We start with a nanobody set against the iron-only hydrogenase system regulator from Thermotogae, or possibly one domain of that protein. Every structure and outcome here is computed, and none has been checked by experiment.

The target sequence: MENFYSINIVVGKRSESYDKVNEILHNFSKYIKLRVGYPIEEEDSAVIFILFKGNNDILGSFTGKLGQIKYVKVKSMLIKKEG

The starting nanobody: QVQLQESGGGSVQAGGSLRLSCVASGSISSIPAMDWYRQAPGKQRELVAGIFSDGDTLYGDFVKGRFTISRDNAKNTVYLQMDSLKPEDTAVYYCAADTRESKYSMYQYWGHGTQVTVSS

Co-folded model of the target and the binder:
Amino acid sequence: MENFYSINIVVGKRSESYDKVNEILHNFSKYIKLRVGYPIEEEDSAVIFILFKGNNDILGSFTGKLGQIKYVKVKSMLIKKEG
Amino acid sequence: QVQLQESGGGSVQAGGSLRLSCVASGSISSIPAMDWYRQAPGKQRELVAGIFSDGDTLYGDFVKGRFTISRDNAKNTVYLQMDSLKPEDTAVYYCAADTRESKYSMYQYWGHGTQVTVSS
């Protein structure tokens, strides 16, 4: 059973963390249904909004891997259960 | 409280095959995800493959169908079958296990790594 999640990612010090974040997003791309990024250039940062489709284990692996990156904060919310 | 032990590394000629194994032990009831990573000297650690408890899998782009991840949930063991090995695959391969920390996050345990060396 797969769910839809809203995921908000704040990427601080984008010049240092961008490549690691982008690699994780690429590896999980089959679960990412929508991705929108907004740069905050004056702060060398960005926000990324994601619609994610998967189960809770897949979501936890994704957010856990992102949360280990320095200067990156991740929050997620269940928005719809498939069933 | 999870310990991971890799095995199956070694030396092989290009075009050859190796099978890596990793056994998880300790105070655990389940492991939602298990992964293989690798790190070559002077390079960043990169994801090779991941597998979830439901059997779904992820692979790094460089794998290109040459490696297959699998798991035996009853034995808390993950495997990496590596075929068509290239010198570029030379690295220390690490096992990792994602355990549930909260509803939406996981803590990741790491093994000590096993060396894979592919000679041309």

Residues are numbered straight along each chain, without an antibody scheme. The nanobody sits on a largely helical face of the target. Its CDR2 covers the target's Phe28, Tyr31 and Ile58, while CDR1 and CDR3 meet the target's Asp57, Ser61 and Lys65. The framework also takes part, near the target's His26 and Asn27. Each mutant is made from the working design, the best so far, and compared with it.

## Phe52 and Ser53

We put leucine in place of both Phe52 and Ser53 in CDR2. The phenylalanine packs against the target's Phe28, Tyr31, Ile58 and Ser61, and the serine hydrogen-bonds to its Asp57.

The mutant ranks lower and has no reliable pose. Losing either the broad ring or the hydrogen bond could be responsible.

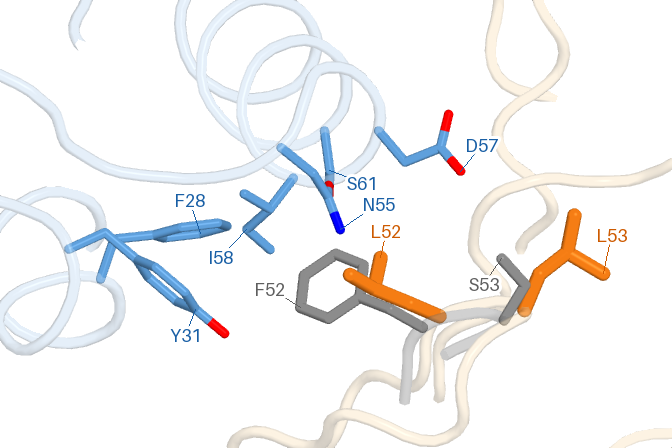
Leucines at 52 and 53 near the target's Phe28, Tyr31, Asp57 and Ile58, with old side chains gray, new ones orange and target residues blue. These views use one predicted model apiece and draw its polar contacts as dashes; the description keeps to bonds found in a majority of the models.

## Leu58 and Tyr104

Next comes valine in place of Leu58, which rests on the target's Phe28, and serine in place of Tyr104, whose hydrogen bond to the target's Thr63 involves backbone.

The ranking hardly moves, so we keep the working design. Valine only grazes the target's Asn27, Lys30 and Tyr31, and serine makes no lasting contact. Neither original contact seems essential.

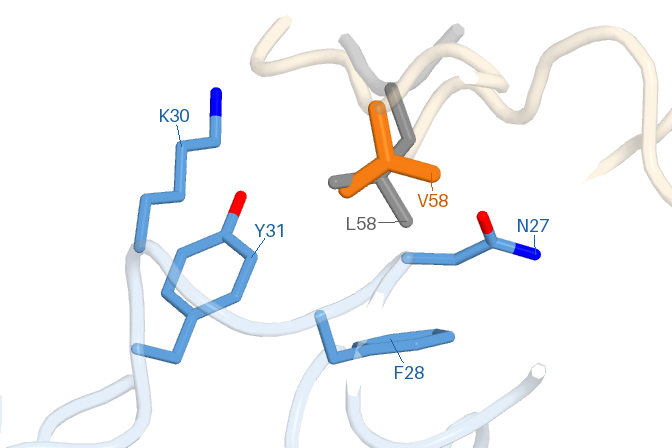
Valine in place of Leu58, with the target's Asn27, Phe28, Lys30 and Tyr31.

## Asp98 and Tyr104

Asp98 in CDR3 hydrogen-bonds to the target's Ser61 and forms a salt bridge with its Lys65. We try leucine in its place, with phenylalanine in place of Tyr104, the partner of the target's Thr63.

This is a far poorer predicted binder, with no dependable placement. Since position 104 tolerated serine, suspicion falls on the lost acid, though the changes are not separated.

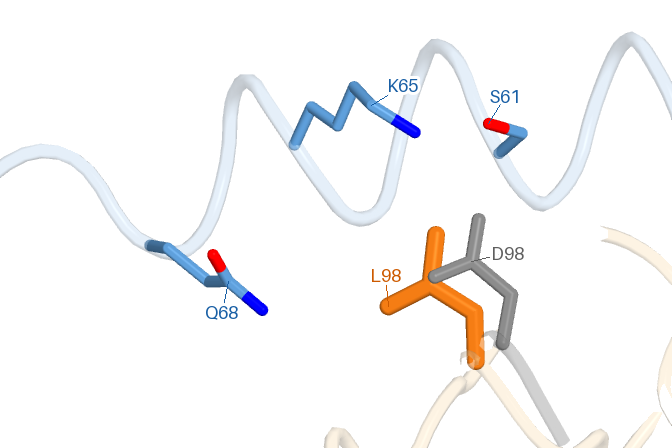
Leucine in place of Asp98, with the target's Ser61, Lys65 and Gln68.

## Thr57

Here we have valine in place of Thr57, a CDR2 residue with a backbone hydrogen bond to the target's Lys30.

The modelled interaction is essentially unchanged, and threonine stays. The bond survives, presumably because it needs no side-chain hydroxyl, and the binder's Leu58 now also touches that lysine.

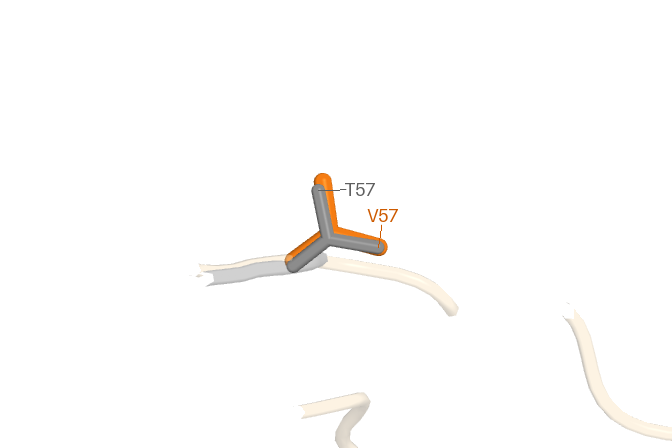
Valine in place of Thr57, with no target residue near enough to draw.

## Asp98 and Arg100

Now take tyrosine in place of Asp98 and isoleucine in place of Arg100. The aspartate engages the target's Ser61 and Lys65, and the arginine pairs with its Asp57.

The mutant ranks far lower and cannot be placed with confidence. Neither replacement can form a salt bridge, which probably hurts on such a charged surface.

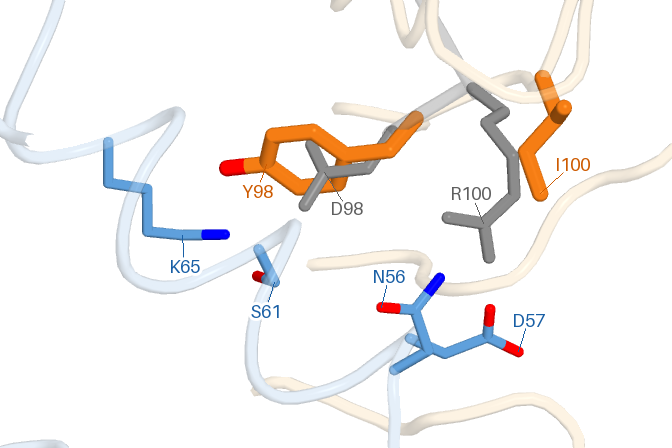
Tyrosine at 98 and isoleucine at 100, laid onto the earlier pose near the target's Asp57, Ser61 and Lys65.

## Asp56 and Lys103

This mutant has threonine in place of Asp56 and glutamate in place of Lys103. Asp56 makes a salt bridge to the target's Lys30 and a hydrogen bond to its Tyr31, while Lys103 has no regular partner.

It ranks about level and is not kept. Threonine only brushes those residues, and the binder's Asp54 and Thr57 lose their hydrogen bonds. Gains elsewhere may compensate: Glu103 makes a backbone hydrogen bond with the target's Asn56, and the binder's Phe52 and Tyr104 reach the target's Asp57 and Leu78, respectively.

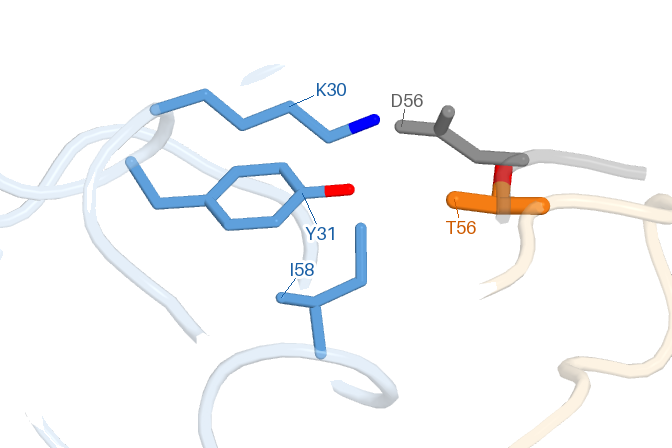
Threonine in place of Asp56, with the target's Lys30, Tyr31 and Ile58.

## Pro32 and Arg100

Pro32 in CDR1 lies against the target's Asp57, the salt-bridge partner of the binder's Arg100. We try valine in place of Pro32 and tyrosine in place of Arg100.

A much weaker binder is expected, and no trustworthy pose emerges. Removing the positive charge beside that aspartate is a plausible cause, but valine may contribute.

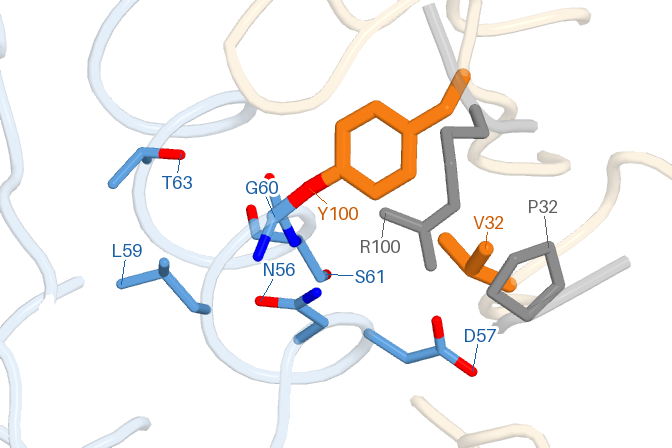
Valine at 32 and tyrosine at 100, near the target's Asn56, Asp57, Gly60 and Ser61.

## Pro32 and Asp56

Consider histidine in place of Pro32, against the target's Asp57, and alanine in place of Asp56, which bonds to the target's Lys30 and Tyr31.

The pair is computed to be strongly unfavorable, leaving the pose uncertain. Alanine gives up both bonds, but so did the tolerated threonine mutant, so a poorly fitting histidine may also matter.

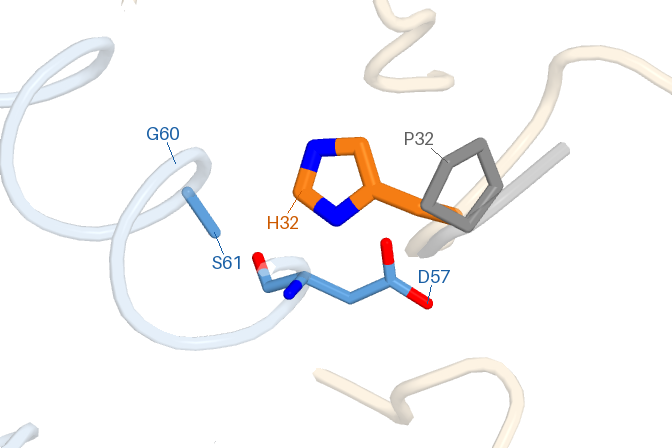
Histidine in place of Pro32, with the target's Asp57, Gly60 and Ser61.

## Leu58 and Gln108

We put isoleucine in place of Leu58, on the target's Phe28, and leucine in place of Gln108, which only skims the target's Lys65 and Gln68.

The modelled interaction gets stronger, and this becomes the working design. Isoleucine keeps the contact with Phe28, while Leu108 settles against Lys65 and Gln68. Those long polar side chains have carbon stems that leucine can cover, which may help, although neither change is tested alone.

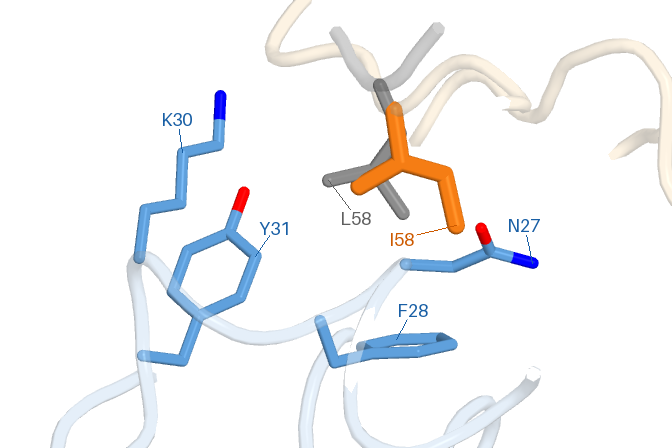
Isoleucine in place of Leu58, with the target's Asn27, Phe28, Lys30 and Tyr31.

## Ile58

At the same spot, against the target's Phe28, we try tyrosine in place of Ile58.

The ranking drops sharply, and no convincing pose remains. Leucine, valine and isoleucine have all been accommodated here, so the ring is probably too bulky.

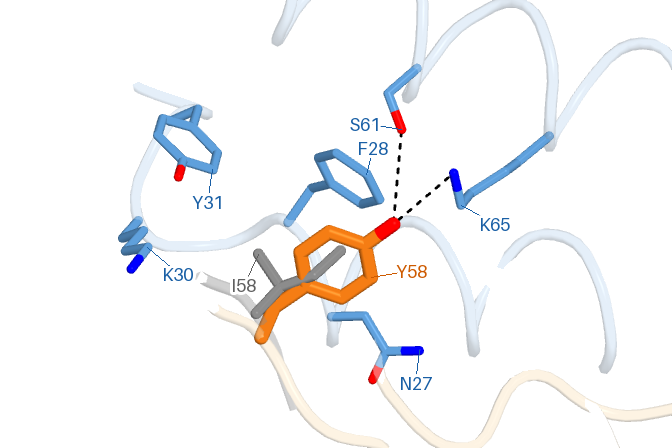
Tyrosine in place of Ile58, with target residues including Asn27, Phe28, Lys30 and Tyr31.

## Asp98 and Met106

Next is glutamate in place of Asp98, the partner of the target's Ser61 and Lys65, and leucine in place of Met106, which lies on the target's Asp57 and Gly60.

Predicted binding is much the same, and the working design stands. Glutamate preserves both interactions. Leucine shifts to the target's Gly64 and Lys65, with a backbone hydrogen bond to its Gln68, which the binder's Leu108 leaves. The binder's Tyr104 trades the target's Leu59 and Thr63 for the backbone of its Ser76. Gains and losses seem to cancel.

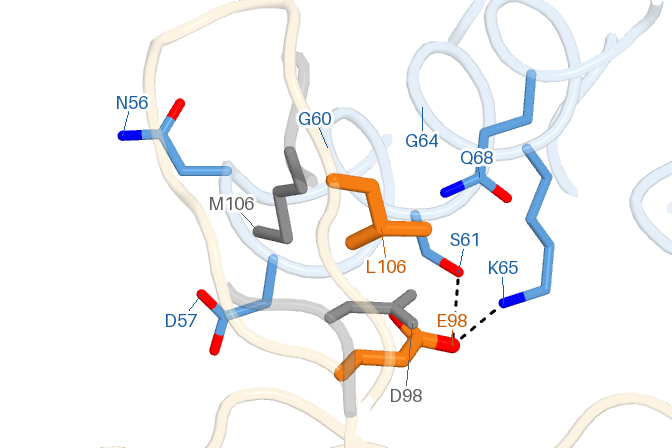
Glutamate at 98 and leucine at 106, with target residues including Ser61, Gly64, Lys65 and Gln68.

## Asp35 and Met106

Asp35 in CDR1 also forms a salt bridge with the target's Lys65. We put glutamine in its place, and asparagine in place of Met106, over the target's Asp57 and Gly60.

The mutant is expected to be a far weaker binder, with no settled position. It sheds both a charge pair and a hydrophobic side chain, and either could explain that.

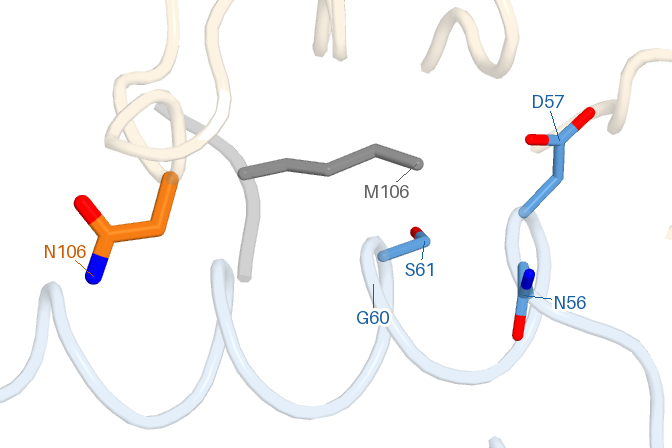
Asparagine in place of Met106, laid onto the earlier pose near the target's Asp57, Gly60 and Ser61.

## Phe52 and Met106

Now we have histidine in place of Phe52, on the patch around the target's Phe28 and Ile58, and isoleucine in place of Met106, beside the target's Asp57 and Gly60.

This ranks much lower, and its placement is unreliable. Histidine may be too polar for the patch, or isoleucine, branched near the backbone, may fit poorly against the helix.

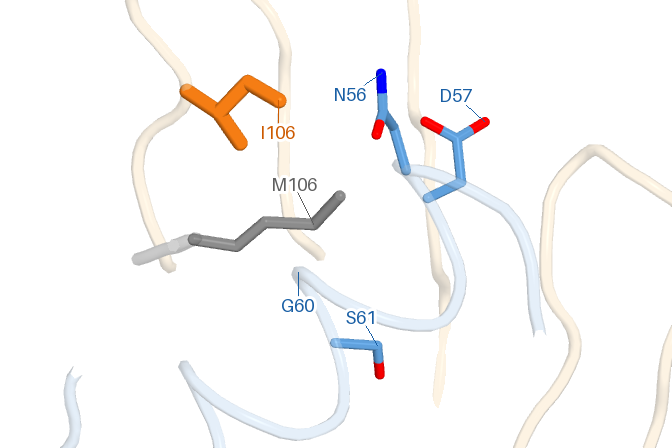
Isoleucine in place of Met106, laid onto the earlier pose near the target's Asn56, Asp57 and Gly60.

## Ser105 and Met106

We try alanine in place of Ser105, which lightly touches the target's Gly60 and Thr63, and proline in place of Met106, which covers its Asp57 and Gly60.

The result is a much poorer predicted binder without a credible pose. Proline is the likelier cause, since it constrains the loop and lacks methionine's reach.

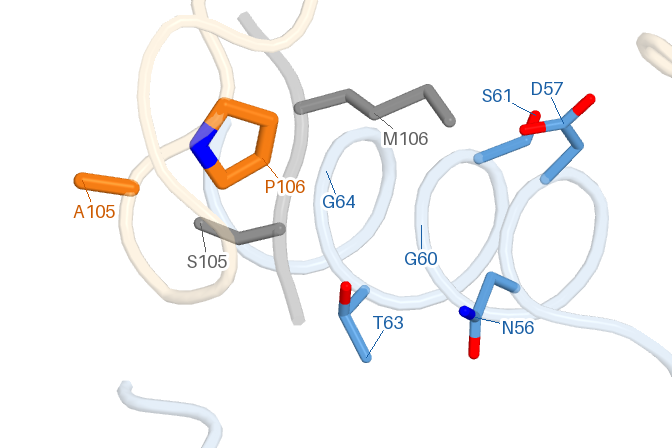
Alanine at 105 and proline at 106, laid onto the earlier pose near the target's Asp57, Gly60 and Thr63.

## Pro32

Returning to CDR1, we put lysine in place of Pro32, against the target's Asp57.

The change is computed to be favorable, and we carry it forward. Lysine packs against the aspartate without a salt bridge, while the binder's Tyr104 loses the target's Leu59 and Thr63. The contacts alone do not explain the gain, though positive charge near an acid may help.

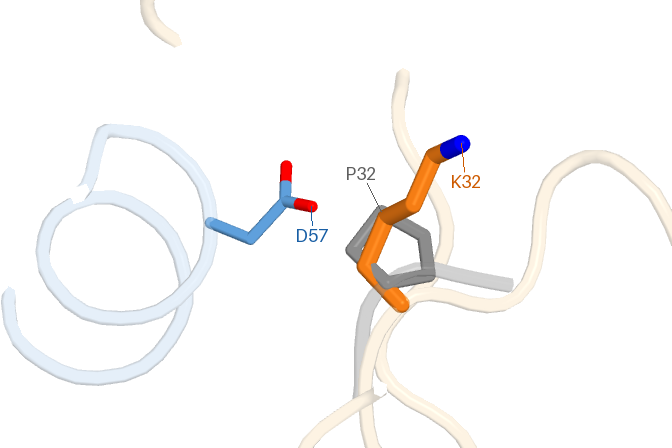
Lysine in place of Pro32, beside the target's Asp57.

## Asp54 and Asp56

This mutant has threonine in place of both Asp54 and Asp56. The first hydrogen-bonds to the target's Asn55, and the second engages its Lys30 and Tyr31.

The modelled interaction gets much weaker, and the pose becomes doubtful. Threonine at 56 was tolerated alongside Glu103, so the cause may be the change at 54, or losing both acids without compensation.

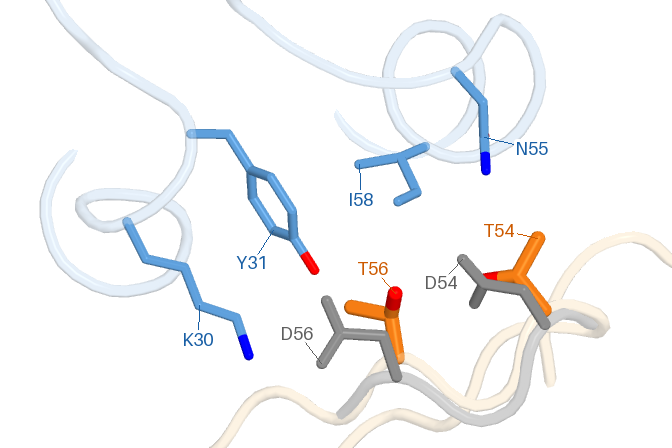
Threonines at 54 and 56, laid onto the earlier pose near the target's Lys30, Tyr31 and Asn55.

## Ser53 and Asp98

By now Ser53 makes only faint contact with the target's Asp57, while Asp98 still holds the target's Ser61 and Lys65. We put arginine in place of Ser53 and glutamate in place of Asp98.

The mutant ranks higher and becomes the working design. Arginine forms a salt bridge with Asp57, glutamate keeps the aspartate's contacts, and the binder's Met106 reaches the target's Gly64. Some contacts go, including that of the binder's Phe52 with the target's Tyr31. The new bridge is the likely benefit, although arginine is not tested alone.

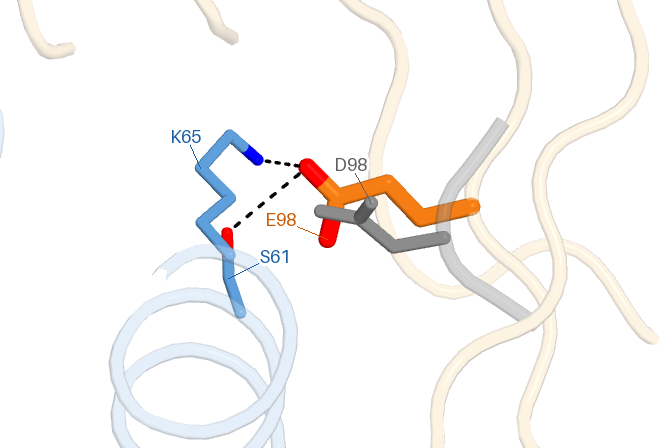
Glutamate in place of Asp98, with the target's Ser61 and Lys65.

## Asp56

Here is proline in place of Asp56, the partner of the target's Lys30 and Tyr31.

The change is computed to be highly unfavorable. Proline rests on the target's Ile58, both polar bonds vanish, and the binder's Arg53 loses its salt bridge. Since threonine was once tolerated here, distortion of CDR2 probably adds to the cost.

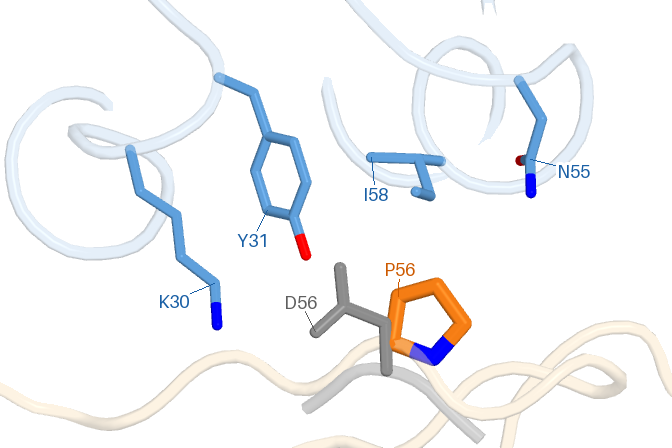
Proline in place of Asp56, with the target's Lys30, Tyr31, Asn55 and Ile58.

## Phe52

We put aspartate in place of Phe52, which packs against the target's Phe28, Ile58 and Ser61.

The mutant ranks far lower and finds no reliable pose. A small charged group probably cannot cover this mostly hydrophobic patch, which fits the declines in the leucine and histidine mutants.

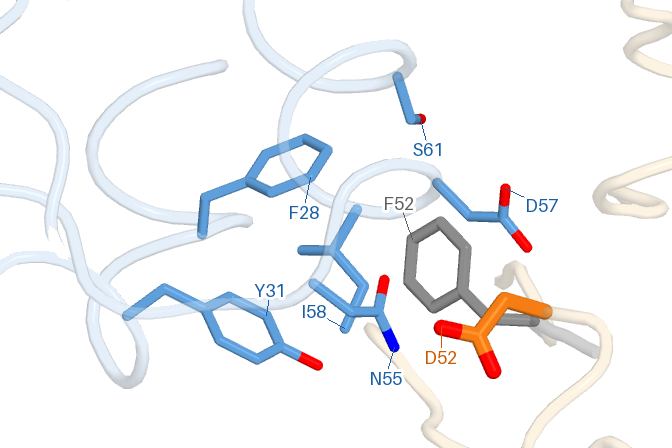
Aspartate in place of Phe52, laid onto the earlier pose near the target's Phe28, Tyr31, Ile58 and Ser61.

## What this target wants

The best design overall carries Lys32, Arg53, Ile58, Glu98 and Leu108. It has a confidently modelled interface and is expected to be a much stronger binder than the start.

Its sequence: QVQLQESGGGSVQAGGSLRLSCVASGSISSIKAMDWYRQAPGKQRELVAGIFRDGDTIYGDFVKGRFTISRDNAKNTVYLQMDSLKPEDTAVYYCAAETRESKYSMYLYWGHGTQVTVSS

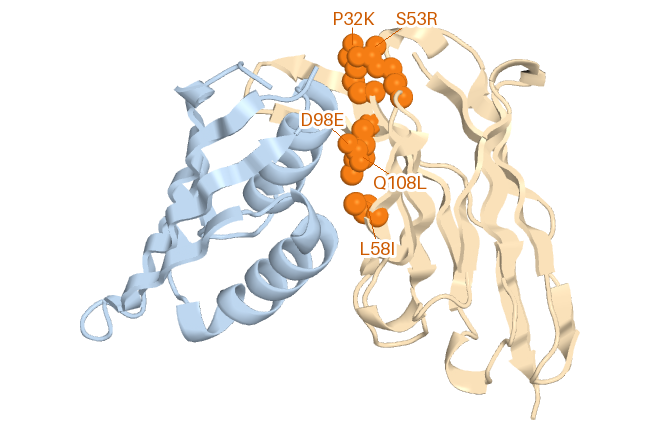
The final complex, with the target pale blue, the binder pale orange and side chains that differ from the start as orange spheres.

The predictions favor a hydrophobic center ringed by matched charges. Over the target's Phe28 and Ile58, they favor phenylalanine at binder position 52, with a modest aliphatic residue at 58. Near the target's Asp57, they favor positive side chains, lysine at 32 and arginine at 53. Facing the target's Lys65, they favor aspartate at 35 and either acid at 98, with methionine or leucine at 106. Aspartates at 54 and 56 supply polar contacts to the target's Asn55, Lys30 and Tyr31. Binder positions 57 and 104 appear more forgiving.

The clearest things to avoid are aspartate at 52, tyrosine at 58 and proline at 56. Paired changes also count against removing the charge at 35, 98 or 100, and against asparagine, isoleucine or proline at 106, though there the blame cannot be assigned to a single residue.